The starting design was an 85-residue helical minibinder lying against an N-acetyltransferase from Xenorhabdus, with its first two helices facing the target.

Target sequence: MFRSKSFNINQPVALNSLPHYNSVPNMKFISVNVRSSIIIKEVDKNEALNTTNMLINETMNKEWRYENSVGFLNDDDEEKKWNDRYNSANYIFKQISISAKSDIDKKNRPKDSIFFAAYFKGVPIGVLQFSPQNKDYPELPIVDYLATHCGIRDCGVLLIECAVNKSQQLGMKGKLILSSVKAAKQLYISMGFTQLDDEVYLQLNPNESSKWYFINNCYKFIG

Starting binder: MTSEDVDELIEEIQKVEERFDALLDRYEERADDDDEALAILNKLKRKKPKFQQEFIEILNDSKSPEEGMQKVEALKQEMREVIDS

Binder helix 1 ran past the target's K62, Y91, I98 and K106. Helix 2 rested on the target helix carrying S88 and Y91 and reached the loops around S179 and V200. All structures and binding outcomes here are computed predictions, with no experimental measurements behind them.

The first mutant, Q53→H in binder helix 2, enhanced predicted affinity. Glutamine had hydrogen-bonded to the target's S179 and the backbones of S180 and V200. Histidine gave up the V200 bond, kept the others and extended its packing from S180 to S179 and V181, suggesting that a compact polar side chain fitted this loop more snugly. Binder D25 also gained a salt bridge to target R109. This mutant became the parent sequence.

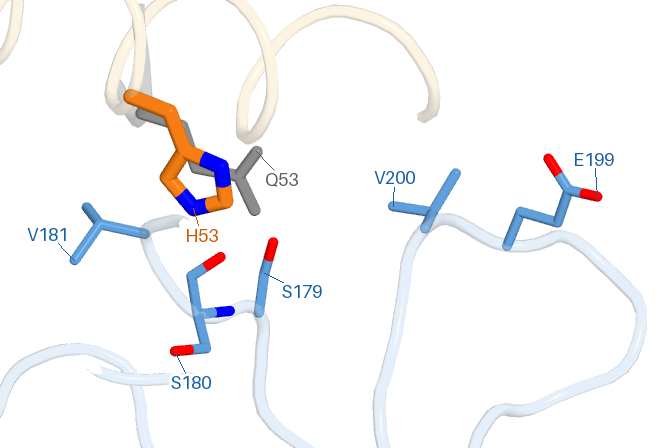
Q53→H beside target S179, S180, V181 and V200, with the old side chain in gray, the new one in orange and target residues in blue. These views use one predicted model apiece and draw its polar contacts as dashes; only those that persist from model to model count as bonds in the text.

With E28→D in helix 1, the binder was predicted to bind about as before. Glutamate had only grazed the target's K135, whereas aspartate formed salt bridges with both K135 and R109. Binder D25 lost its own bridge to R109, however, so the gain may have been largely a trade between neighboring acids. The parent sequence stayed.

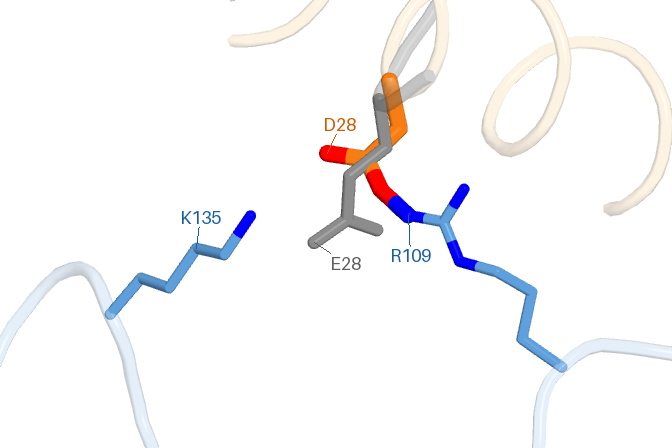
E28→D with target R109 and K135.

The modelled grip of the E28→A mutant loosened. Alanine merely brushed target R109, and D25 again lost its bridge, this time with no acid at position 28 to compensate. This positively charged patch seemed to favor a carboxylate there, of either length.

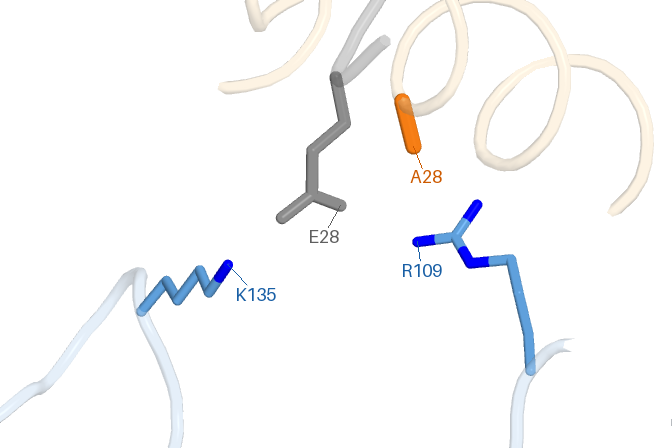
E28→A with target R109 and K135.

For E17→R, midway along helix 1, the predicted consequence for complex formation was a loss. Glutamate had hydrogen-bonded to the target's Y91 and Q95. Arginine bonded to Q95 and S99 and packed against I98, but let go of Y91. A carboxylate is a good acceptor for a tyrosine hydroxyl, a role arginine cannot fill.

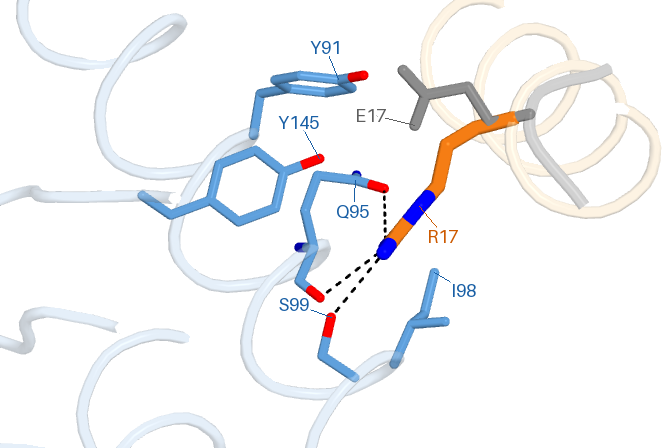
E17→R among target Y91, Q95, I98 and S99.

The E17→T substitution reduced predicted affinity. Threonine, probably too short, made only glancing contact with target Y91 and Q95, and binder Q52 lost its hydrogen bond to target Y145. Both replacements at 17 had dropped the Y91 bond, a plausible common cause, and glutamate stayed.

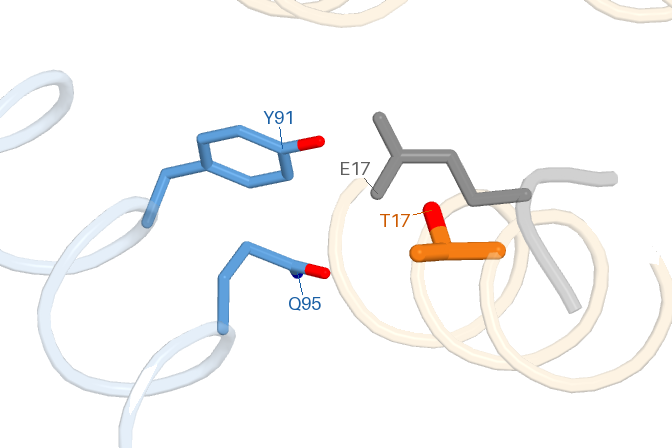
E17→T with target Y91 and Q95.

Carrying R46→F and F55→L together in helix 2, the binder was predicted to bind far less readily. Arginine had formed a salt bridge with the target's D198, while phenylalanine in its place found no lasting contact. Position 55 only skimmed target Y91 before and after. The lost charge pair was the visible suspect, but the effects of the two mutations could not be separated.

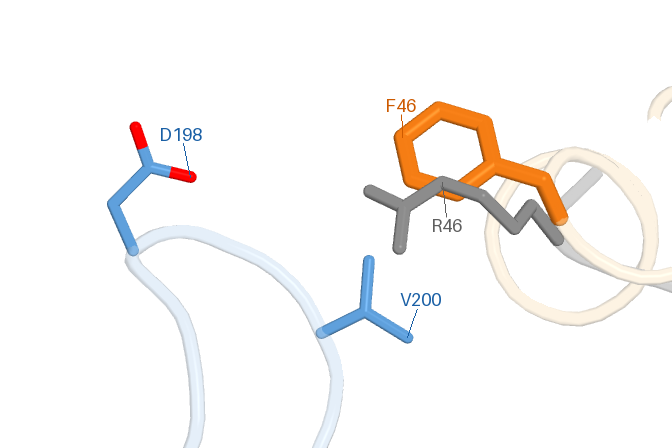
R46→F near target D198 and V200.

The computed grip of T2→I, in the binder's N-terminal loop, loosened sharply. Threonine had lightly touched target R65, and isoleucine had no stable contact. Binder N60 lost a hydrogen bond to target N87, but such small changes did not explain so large a drop.

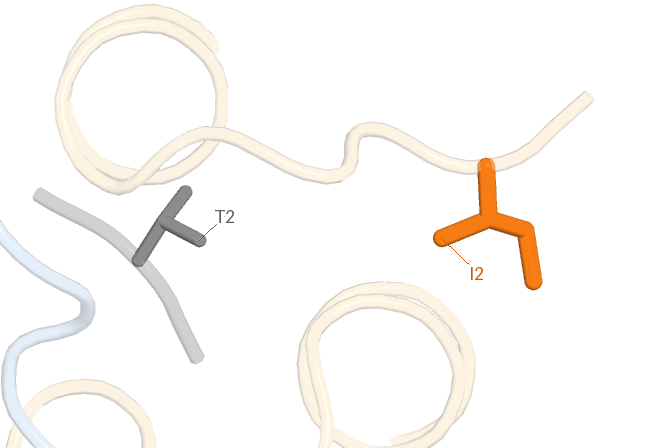
T2→I, with the old binder laid onto the new pose and no target residue close enough to draw.

For K50→R in helix 2, the predicted effect on complex formation was negligible. Arginine packed against the target's V200, which lysine had just grazed, but it kept the same charge and added no salt bridge. The mutation was not carried forward.

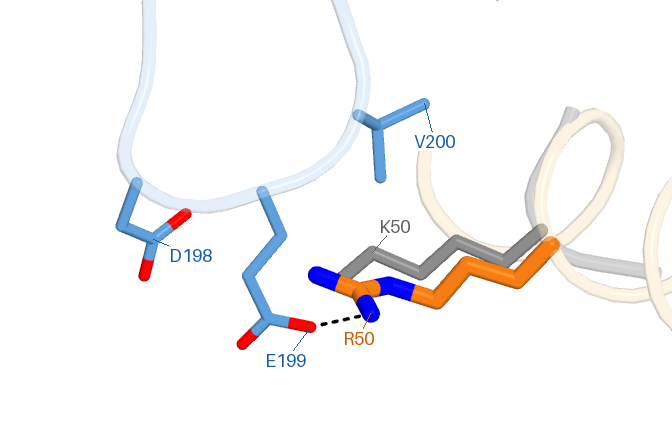
K50→R beside target D198, E199 and V200.

The H53→N substitution was roughly neutral for predicted affinity. Asparagine kept histidine's hydrogen bonds to target S179 and the S180 backbone, and still packed on V181, though no longer on the serines. Histidine stayed, but its ring appeared dispensable. What both residues offered over the original glutamine was a shorter polar side chain that settled against V181.

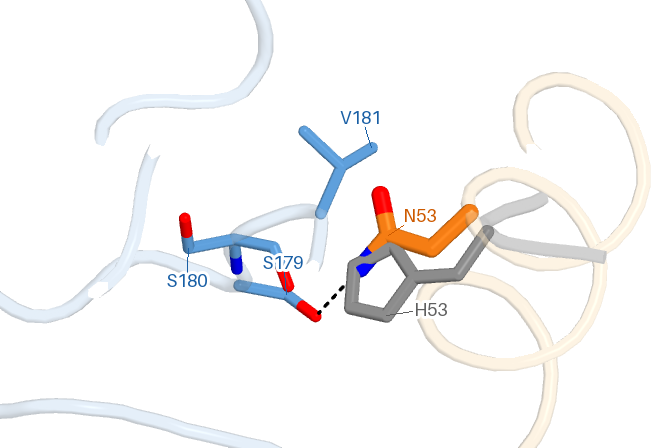
H53→N with target S179, S180 and V181.

With V6→I and Q14→R in helix 1, the binder was expected to bind much less readily. Position 6 still brushed the target's R65 and N87, and position 14 still packed on I98, so the contacts offered little explanation. Added positive charge near target K94 may have been unfavorable, but neither mutation was tested alone.

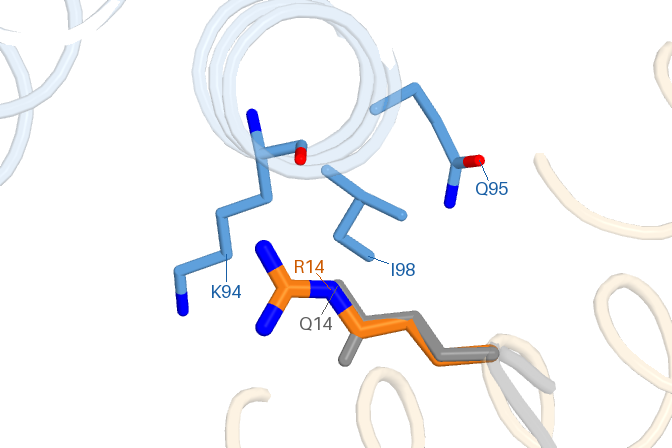
Q14→R near target K94, Q95 and I98.

The modelled grip of the mutant combining D7→R in helix 1 and N60→L in helix 2 loosened greatly, and it could not be placed on the target with confidence. In the parent sequence, D7 formed a salt bridge with target K94, while N60 packed on D84 and hydrogen-bonded to N87 and S88. Reversing a charge beside a lysine could have been costly, as could putting leucine on a polar patch, but the new contacts were unknown.

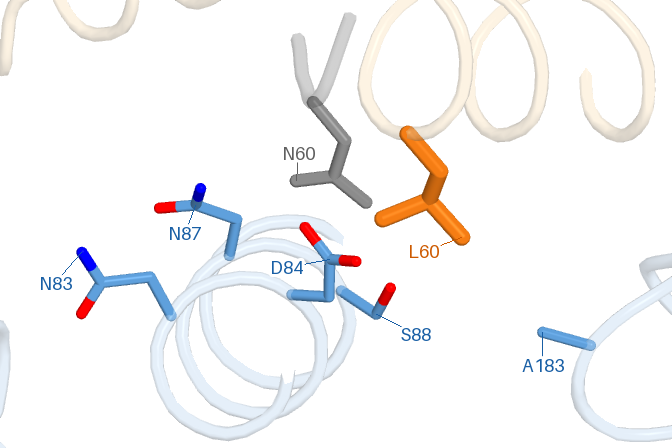
N60→L near target D84, N87 and S88.

For I10→S in helix 1, the predicted consequence for complex formation was a gain. Isoleucine had sat loosely by the target's N90, Y91 and K94, whereas serine hydrogen-bonded to K94. Nearby, binder D7 switched from K94 to K62, and V6 packed against target R65. A small polar residue apparently suited this spot better than a poorly packed hydrophobe. This mutant became the parent sequence.

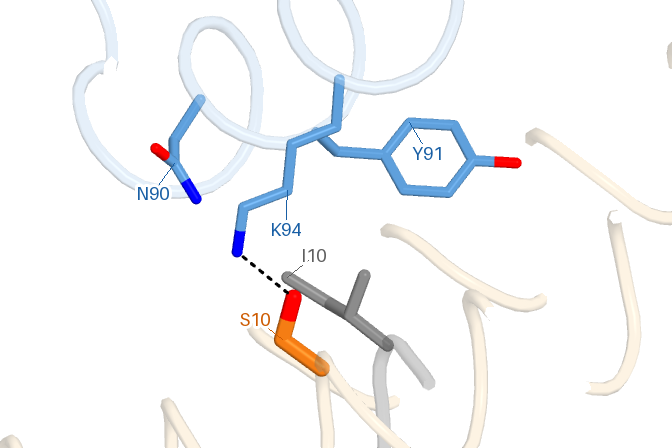
I10→S with target N90, Y91 and K94.

The L41→Y substitution in helix 2 left predicted affinity about the same. Neither side chain made steady contact with the target, so the aromatic ring apparently had nothing to engage, and leucine stayed.

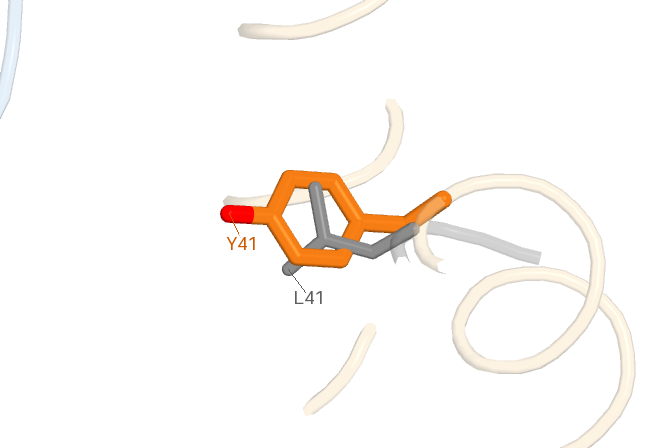
L41→Y, with no target residue close enough to draw.

With S3→A in helix 1 and P49→I in helix 2, the binder was predicted to bind far more readily. Alanine exchanged serine's hydrogen bond to target E67 for packing against K62, R65 and Y86. Isoleucine packed on target S179, V200 and Y201, which proline had only grazed, and removing a proline may also have steadied the helix. Binder E4 and D7 gained salt bridges to K62 and K94 respectively, while S10 and H53 lost their hydrogen bonds to K94 and S179. Closer packing plausibly outweighed those losses, though neither mutation could be credited alone. The pair joined the parent sequence.

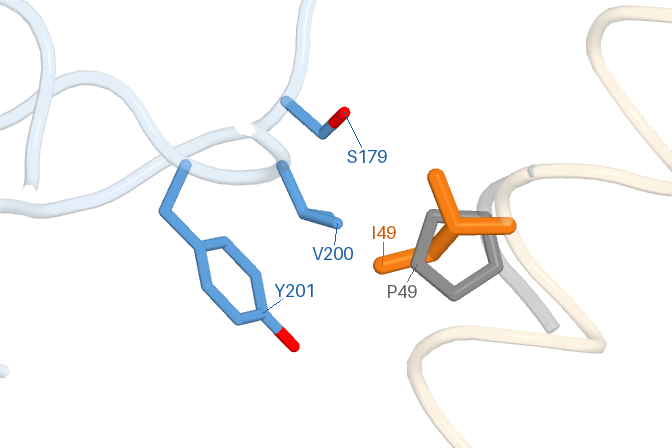
P49→I with target S179, V200 and Y201.

The computed grip of E29→A, near the end of helix 1, neither tightened nor loosened appreciably. Glutamate had packed on target R109 and formed a salt bridge with it, while alanine scarcely reached it. That charge pair evidently added little, perhaps because water competed for it. The parent sequence was retained.

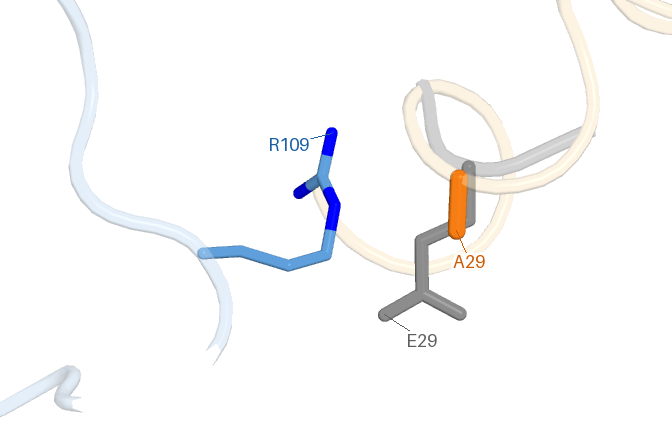
E29→A with target R109.

For M1→W at the N-terminus together with E29→Y, the prediction was little difference in complex formation. Tryptophan kept methionine's backbone hydrogen bond to target R65 and added a backbone-to-backbone bond with N68, neither of which used its ring. Tyrosine preserved the packing on R109 without the salt bridge, again suggesting that bridge was optional. Neither mutation was kept.

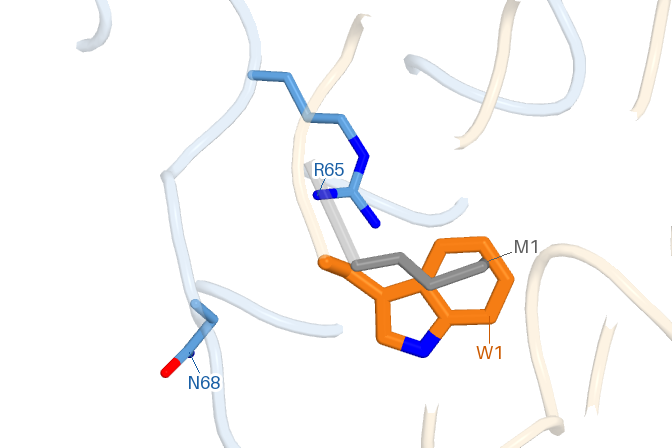
M1→W with target R65 and N68.

The best design therefore carried S3→A, I10→S, P49→I and Q53→H. It had a confidently modelled interface and was predicted to bind far better than the starting design.

Final binder: MTAEDVDELSEEIQKVEERFDALLDRYEERADDDDEALAILNKLKRKKIKFQHEFIEILNDSKSPEEGMQKVEALKQEMREVIDS

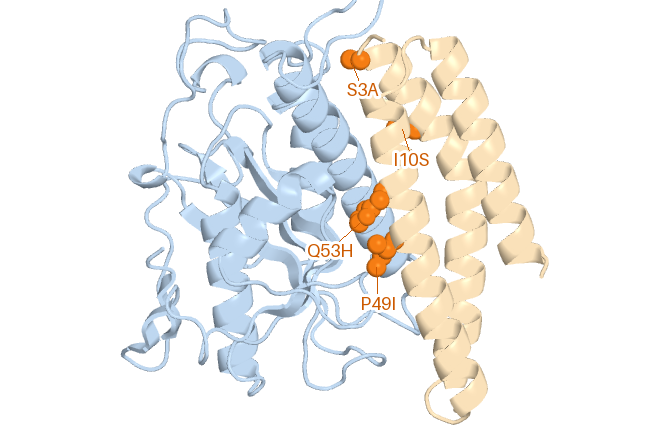
The final complex, with the target in pale blue, the binder in pale orange and the side chains that differ from the start as orange spheres.

Along binder helix 2, the predictions favored a compact polar residue at 53 against the target's S179–V181 loop. They also favored isoleucine at 49 against target V200 and Y201, tested together with alanine at 3 against K62, R65 and Y86. Binder Q52, F55 and I56 packed around target Y91 in the final model. Along helix 1, the preferences were a small polar residue at 10, glutamate at 17 to bond with Y91, and an acid at 28 facing R109 and K135. Positions 29, 41 and 50 tolerated the changes tried.

The predictions argued against losing the acids at 17 and 28 and, for unclear reasons, against isoleucine at 2. On the weaker evidence of paired mutations, they also favored keeping binder R46 opposite target D198, keeping N60 on the polar patch around D84 and N87, and avoiding arginine at 7 and 14, near the target's K94.